Nanobody design against a RING domain protein from Caenorhabditis tropicalis

The target is a RING-type domain-containing protein from the nematode Caenorhabditis tropicalis, and the sequence used here may be only one domain of it. The site combines helical surface with neighbouring loops, mostly toward the C-terminal end of the chain.

Target sequence: MSSRDARSSTRRLNALRAQLEEAKMIEEEVMRENRALKDEMVRTAAELERINKKKEALLECPVCMRSFNGADQVPILLKCSHTVCGSCMVELVHMAWTKLEQKTDQVDINCPSCRCKNSNLPHPLNPWLLRKNKDVLEFFRATQ

The binder is a nanobody (VHH) of 112 residues, and its starting sequence is: EVQLVESGGGLVQAGGSLRLSCVASGIIISNRYIAWYRQPPGNERDWVATIFRDDLYYADSVKGRFTVSRDNAKNTLYLQMNSLEPEDTATYYCWDAYGNIWGQGTLVTVSS

The predicted pose of the binder on its target:
Amino acid sequence: MSSRDARSSTRRLNALRAQLEEAKMIEEEVMRENRALKDEMVRTAAELERINKKKEALLECPVCMRSFNGADQVPILLKCSHTVCGSCMVELVHMAWTKLEQKTDQVDINCPSCRCKNSNLPHPLNPWLLRKNKDVLEFFRATQ
Amino acid sequence: EVQLVESGGGLVQAGGSLRLSCVASGIIISNRYIAWYRQPPGNERDWVATIFRDDLYYADSVKGRFTVSRDNAKNTLYLQMNSLEPEDTATYYCWDAYGNIWGQGTLVTVSS
Repeated sequence: MSSRDARSSTRRLNALRAQLEEAKMIEEEVMRENRALKDEMVRTAAELERINKKKEALLECPVCMRSFNGADQVPILLKCSHTVCGSCMVELVHMAWTKLEQKTDQVDINCPSCRCKNSNLPHPLNPWLLRKNKDVLEFFRATQ
Repeated sequence: EVQLVESGGGLVQAGGSLRLSCVASGIIISNRYIAWYRQPPGNERDWVATIFRDDLYYADSVKGRFTVSRDNAKNTLYLQMNSLEPEDTATYYCWDAYGNIWGQGTLVTVSS
């Protein structure tokens, strides 16, 4: 074997070692990127769950803790921008009316969330004549 | 599946009496806000009476003449109408406030 052949074999081995080292460096970079993506996915999933929990609280009546719907849980928008379901509005108006010393055909209630006064509600109440929270209603119609 | 069915309407002379029934299915009326309304010919529906739990309320125009009662075993609401006047002529409806459910109505005609 000539010395030229030995140097040729050595150059080929060094080229293969360089290719292997480059492949290892690429693998390490891919593994780092993969960990970064997994960490980002975990953070994004946690943020989405936090947002969904806040949305769920907005989609339940604060009095009875039942989900709003287009029926007995119809979302009624109060002047203070809080929302109470139709069946709970009926009960709140009824309770306020029973406490009146002199029975009238209108009552005031306090918002169960913030205590803001909502005045001149008719008794008996027809909750279907009250202002609806259209955003909540539209959400339920869109998710059908 | 929720249904309210009124019955018992008819022709009656002034001063007479009539008993209306509202049979409910798909809901239990004892835990609901249920009302009687009436619609005179050519006019809007007027509130007549309401039952909620054990509390009864009447419009001034019918107070002392009309009585609401409930039979929970039959899931039925009644409207007893006494001392009827021609002005009581209307189609009578029962209504569930929670579901916004109306019956088909039953016609009451009071002749002079």

Residues are numbered sequentially along each chain, without an antibody numbering scheme. Nothing here is measured: the structures are predicted, and every effect on binding is a computed judgement of the modelled interface. Each trial makes a replacement in the parent sequence, meaning the best design so far, and is compared with it.

Trial 1. Y33S shortens a CDR1 tyrosine that lies against the target's Val90 and Pro124 and hydrogen bonds to the backbone of Leu125. Predicted affinity decreases, and the parent sequence stays. The variant has no reliable placement on the target, so its contacts cannot be read. Serine keeps a hydroxyl but holds it close to the main chain, which probably sacrifices both the ring's packing and the reach needed for the hydrogen bond.

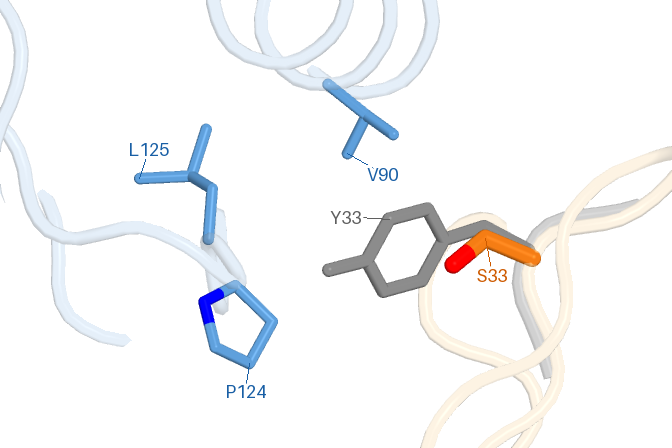
Y33S is shown with target Val90, Pro124 and Leu125, with the old side chain in gray, the new one in orange and the target's residues in blue. In every panel, a dashed line is a polar contact in that particular model; a bond that most other predictions lack is treated as absent in the text.

Trial 2. Y98L puts leucine in place of a CDR3 tyrosine that contacts the target's Asp72, Ser87 and Val90 and shares a backbone-to-backbone hydrogen bond with Asp72. The result is a predicted loss, so Tyr98 remains. No dependable complex emerges. Leucine could make the same backbone bond, which points to the side chain: a branched aliphatic group is probably a poor substitute for a flat ring with a polar tip on this partly polar patch.

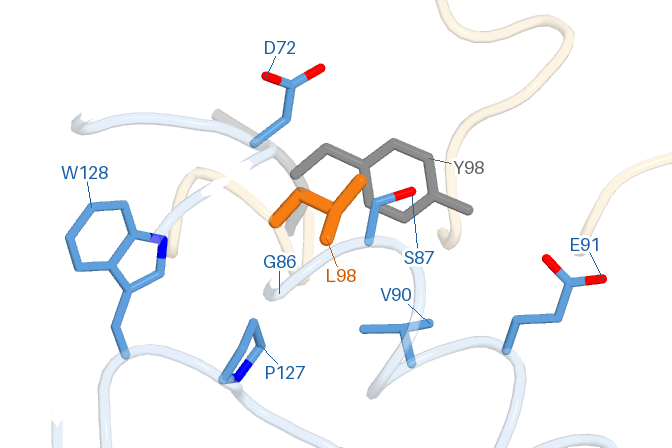
Y98L is shown among target residues including Asp72, Ser87, Val90 and Glu91.

Trial 3. Y57H exchanges a CDR2 tyrosine that hydrogen bonds to the target's His94 and rests against His94, Trp97 and His123. Predicted affinity increases, and this variant becomes the parent sequence. His57 sits against target Trp97 and Thr98, and the rest of the interface adjusts. The binder's Arg32 gains a salt bridge to Asp72, its framework Trp47 meets Trp97, and its Ala97 meets Val90. Meanwhile, the salt bridge from binder Arg53 to Glu91 disappears, as does the backbone hydrogen bond from binder Ala97 to Trp128. The smaller side chain may let the nanobody settle differently, with the benefit spread over several contacts.

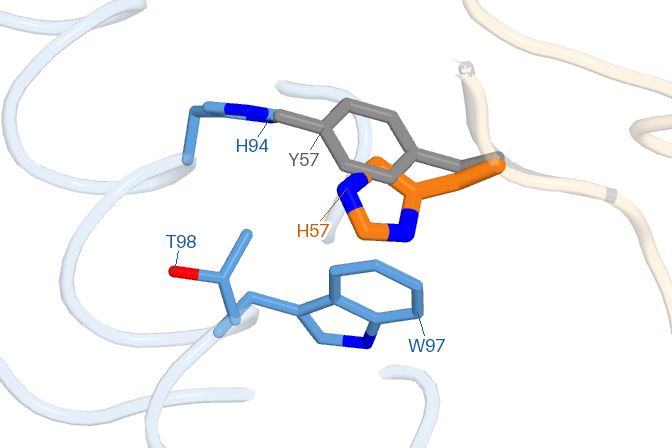
Y57H is shown beside target His94, Trp97 and Thr98.

Trial 4. Y33F removes only the hydroxyl of binder Tyr33, which now hydrogen bonds to the target's His94 and His123 while its ring contacts Val90, His94 and Pro124. A large predicted loss follows, and the replacement is dropped. The modelled binding mode becomes uncertain even though the ring is still there. This is good evidence that the hydroxyl matters, presumably because it satisfies polar groups on the two histidines that a phenyl ring would simply cover.

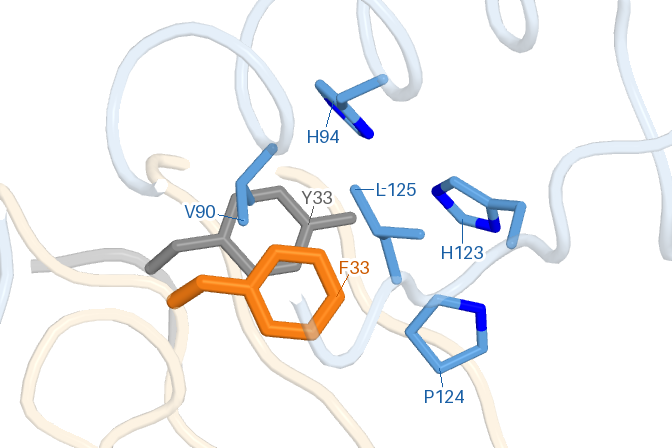
Y33F is shown with target Val90, His94, His123, Pro124 and Leu125.

Trial 5. Y98P introduces proline into CDR3. In the current parent sequence, Tyr98 lies across the target's Asp72, Ser87 and Val90, hydrogen bonds to Glu91, and uses its backbone to hydrogen bond to Trp128. Predicted affinity decreases sharply, leaving the parent sequence unchanged. The variant cannot be placed with confidence. Proline removes the aromatic ring, the hydroxyl and the backbone NH while restricting the loop's conformation, and any of these could contribute.

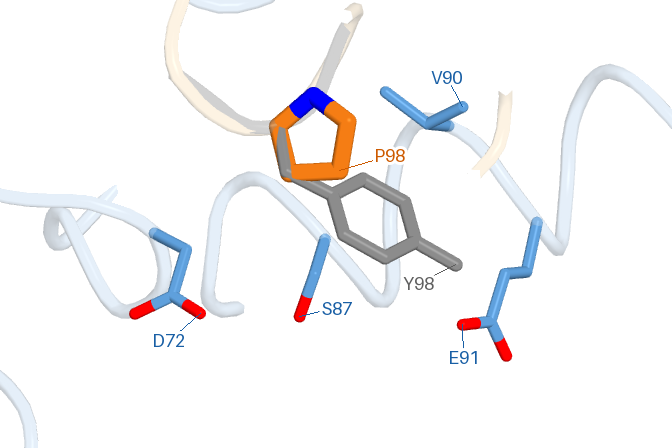
Y98P is shown with target Asp72, Ser87, Val90 and Glu91.

Trial 6. N31T changes a CDR1 asparagine that has no consistent contact with the target. The outcome is a large predicted gain, and Thr31 joins His57 in the parent sequence. Threonine makes no persistent contact either, so the interface does not explain the result. One possibility is that its beta-branched side chain favors a CDR1 conformation that presents the neighbouring Arg32 and Tyr33 well.

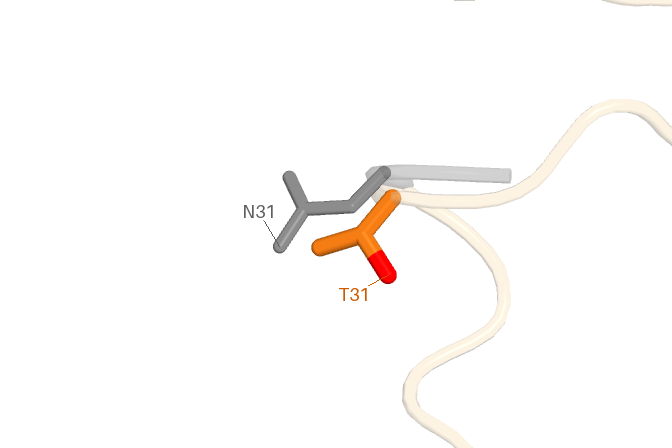
N31T is shown in a view with no target residue close enough to draw.

Trial 7. Y33W enlarges the ring of binder Tyr33, which contacts the target's Val90 and His94 and hydrogen bonds to His94 and His123. Predicted affinity decreases steeply, and tyrosine is retained. There is no trustworthy pose to inspect. Tryptophan offers a hydrogen bond donor, but in a different place and on a bulkier ring. Taken with serine and phenylalanine, this suggests that the site needs a hydroxyl held at just the distance tyrosine provides.

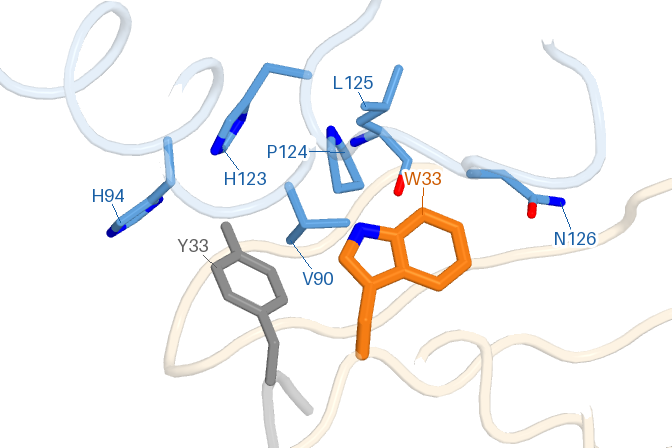
Y33W is shown with nearby target residues including Val90, His94, His123 and Pro124.

Trial 8. H57R places a long, flexible, positively charged side chain where the binder's histidine meets target Trp97 and Thr98. This brings a predicted gain, and the parent sequence now carries Thr31 and Arg57. Arginine touches the same target residues, with no new salt bridge or hydrogen bond to account for the difference. A flexible chain may fit beside Trp97 more easily than a rigid ring does, although the contacts do not establish that.

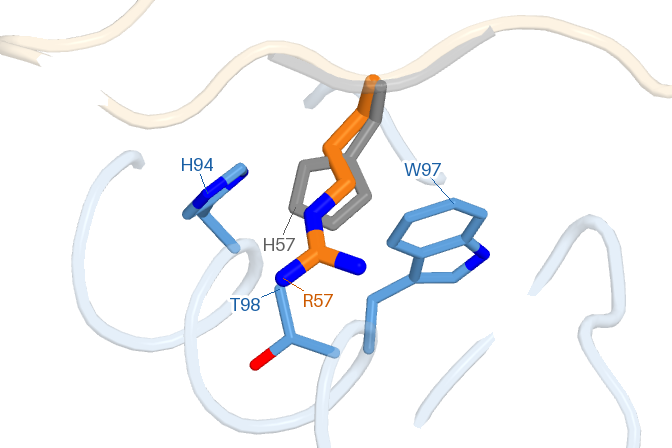
H57R is shown next to target His94, Trp97 and Thr98.

Trial 9. R32D reverses the charge of the CDR1 arginine that forms a salt bridge with the target's Asp72. The predicted loss is large, so Arg32 stays. No well-defined complex is obtained. The likely cause is electrostatic, since an attractive pair gives way to two carboxylates, though aspartate is also much shorter. This trial cannot separate the cost of losing the bridge from that of adding repulsion.

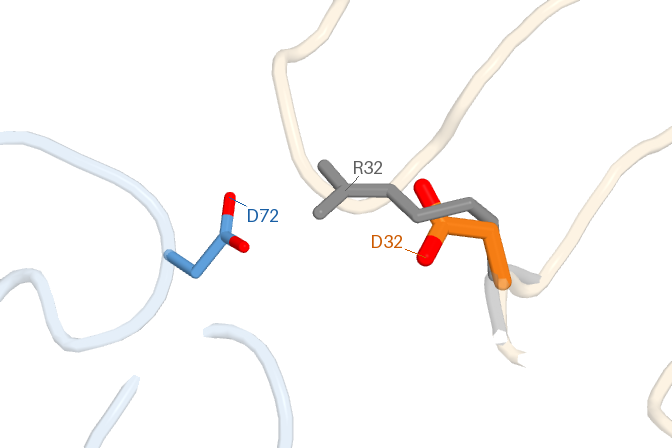
R32D is shown with target Asp72.

Trial 10. G99R adds a side chain at a CDR3 glycine that only grazes the target's Asp72 and Trp128. Predicted affinity is essentially unchanged, and the parent sequence keeps glycine. Arg99 reaches target Ala71, and the binder's Asn100 picks up a contact with Asn126, but no salt bridge forms with the nearby Asp72. The position appears to have room for a long side chain, without the added contacts bringing a net benefit.

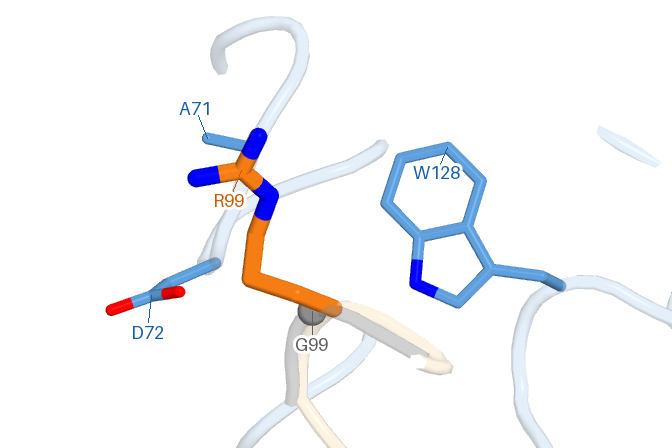
G99R is shown with target Ala71, Asp72 and Trp128.

Trial 11. A97Y swaps the methyl group of a CDR3 alanine, which touches the target's Val90, for an aromatic side chain. Predicted affinity decreases greatly, and alanine is kept. The variant's position on the target is uncertain. Binder Ala97 shares Val90 with Tyr33 and Tyr98, so another ring probably crowds an area that is already well filled.

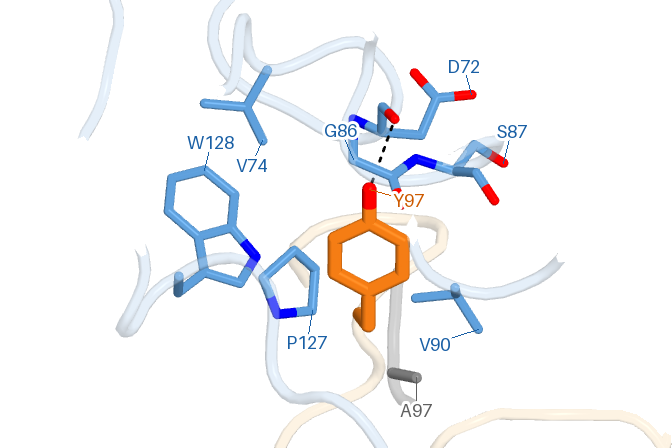
A97Y is shown among target residues including Asp72, Ser87, Val90, Pro127 and Trp128.

Trial 12. R57A trims the CDR2 arginine that lies against target Trp97 and Thr98 to a methyl group. There is no appreciable predicted change, and Arg57 remains in the parent sequence. Alanine still contacts Trp97 but no longer reaches Thr98. Neither the positive charge nor the Thr98 contact therefore seems necessary, and arginine's earlier advantage may owe more to removing the histidine ring than to anything arginine adds.

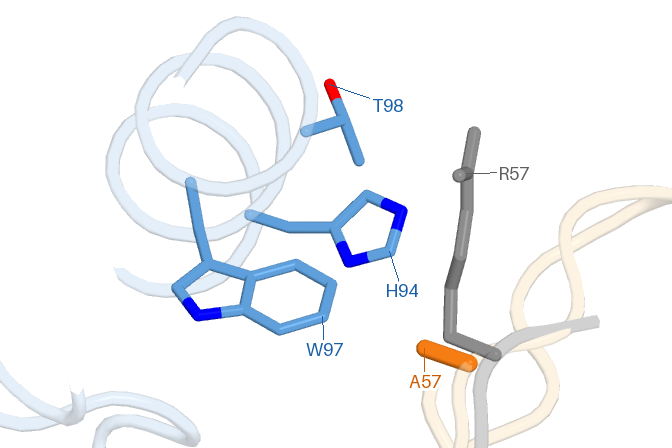
R57A is shown beside target His94, Trp97 and Thr98.

Trial 13. R57T puts a short, branched, polar residue at the same binder position, where arginine contacts target Trp97 and Thr98. Predicted affinity holds about level, so the parent sequence is unchanged. Threonine touches only Trp97, and the hydrogen bond from binder Tyr33 to target His123 is lost. That particular bond may thus be dispensable while the one to His94 persists. With arginine, alanine and threonine performing alike, position 57 seems to accept varied non-aromatic side chains.

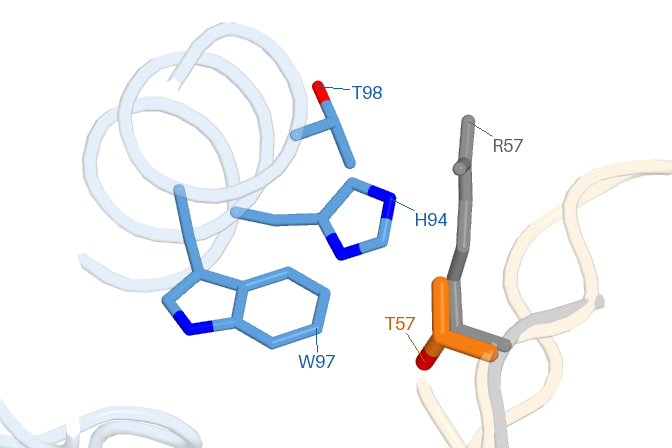
R57T is shown with target His94, Trp97 and Thr98.

Trial 14. Y98H substitutes a smaller polar ring for binder Tyr98, which contacts the target's Asp72, Ser87, Val90 and Glu91, hydrogen bonds to Glu91, and makes a backbone hydrogen bond to Trp128. The result is a large predicted loss, and the replacement is not kept. No convincing pose remains. Histidine is aromatic and can hydrogen bond, but it is probably too short to cover this patch and reach Glu91. Like leucine and proline, it lacks tyrosine's combination of a broad ring and a distant hydroxyl.

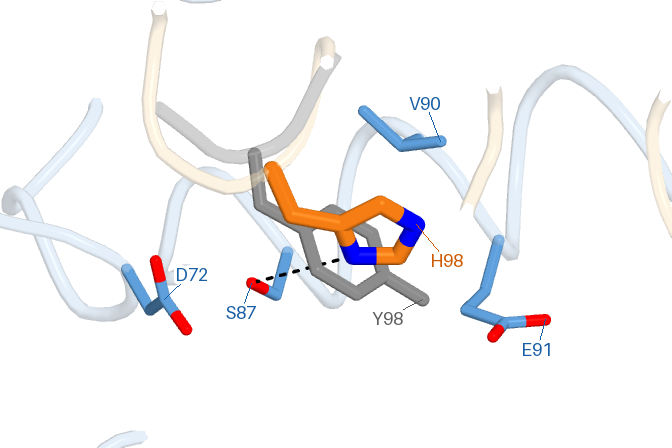
Y98H is shown with target Asp72, Ser87, Val90 and Glu91.

Trial 15. A97L tests a larger aliphatic side chain where the binder's alanine meets target Val90. Predicted affinity decreases markedly, so Ala97 stays. The complex is again poorly defined. Leucine would ordinarily be a good chemical partner for valine, so its sharing the fate of tyrosine suggests that the limit here is space.

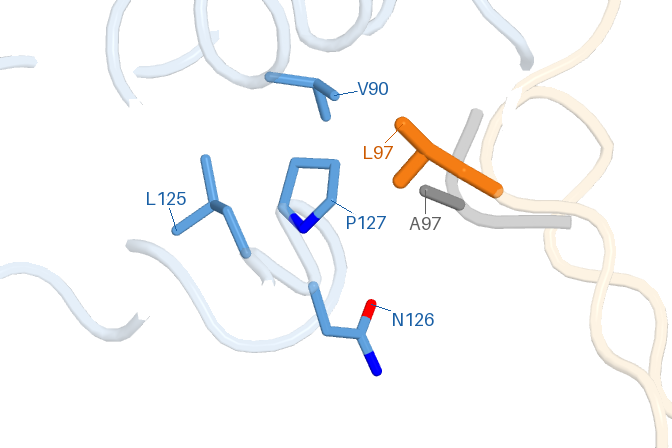
A97L is shown with target Val90, Leu125, Asn126 and Pro127.

Trial 16. T31N restores the original CDR1 asparagine, now alongside Arg57, in place of a threonine that has no lasting contact with the target. A large predicted loss results, and Thr31 is retained. The variant lacks a reliable binding mode. The preference for threonine thus holds with either histidine or arginine at binder position 57. Direct contacts still do not explain it, and an effect on loop shape remains a conjecture.

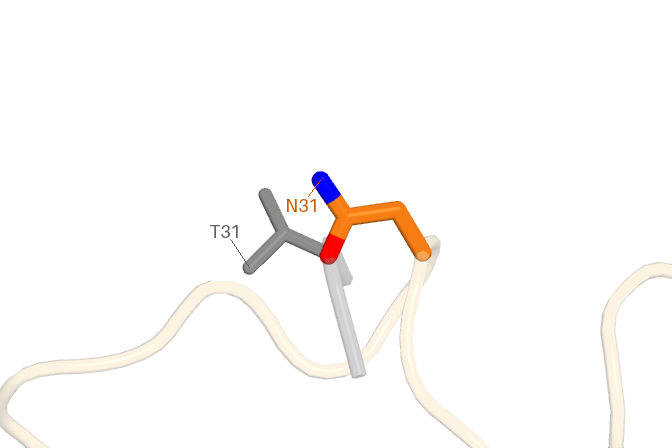
T31N is shown without target residues, as none lies near enough to draw.

Trial 17. R53K keeps the positive charge of a CDR2 arginine that now only brushes the target's Glu91. The predicted effect is neutral, and the parent sequence keeps arginine. Lysine makes no regular contact with the target. The starting design's salt bridge at this position was already lost in trial 3, so there is probably little left to disturb.

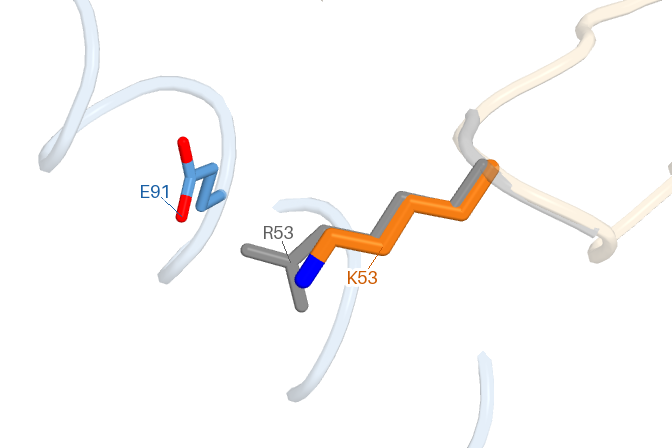
R53K is shown with target Glu91.

The best design overall is the one from trial 8, which differs from the start by N31T/Y57R. It shows a large predicted gain over the starting design, and its interface is modelled with confidence.

Final sequence: EVQLVESGGGLVQAGGSLRLSCVASGIIISTRYIAWYRQPPGNERDWVATIFRDDLRYADSVKGRFTVSRDNAKNTLYLQMNSLEPEDTATYYCWDAYGNIWGQGTLVTVSS

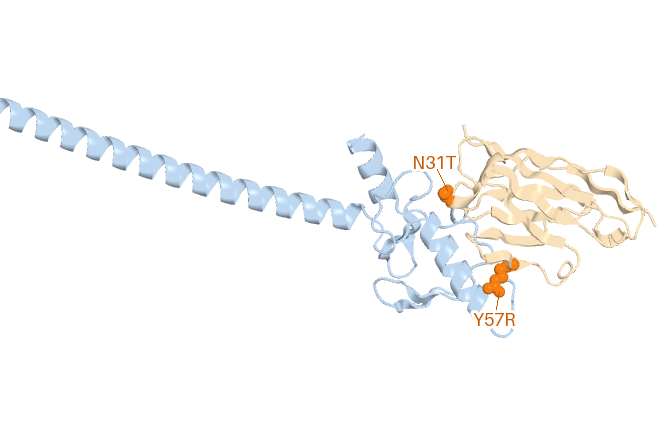
The whole final complex is shown with the target in pale blue, the binder in pale orange and the side chains changed by N31T/Y57R as orange spheres.

For this target, the predictions favor an interface built on two binder tyrosines. Tyr33 covers the target's Val90 and His94 and hydrogen bonds to His94 and His123, while Tyr98 spans Asp72, Ser87 and Val90 and hydrogen bonds to Glu91. Binder position 97 is best left as small as alanine against Val90, and position 32 favors arginine opposite Asp72. Threonine is strongly preferred to asparagine at binder position 31, despite making no steady contact. At position 57, beside the target's Trp97, arginine, alanine and threonine serve about equally, and the aromatic residues tried are less favored. Positions 53 and 99 tolerate the replacements tried without a predicted gain.

Other binder residues complete the modelled interface but are untested. Framework Tyr37 and Trp47 meet the target's Pro124, with Trp47 also touching Trp97 and His123. In CDR2, Phe52 lies against Glu91 and His94, and Asp55 hydrogen bonds to His94. In CDR3, Trp95 contacts Leu125 and Asn126, and Asn100 hydrogen bonds to Asn126 and rests on Trp128. The changes the predictions most clearly disfavor are removing the hydroxyl or altering the ring of either key tyrosine, adding bulk at binder position 97, placing a negative charge opposite Asp72, and returning position 31 to asparagine.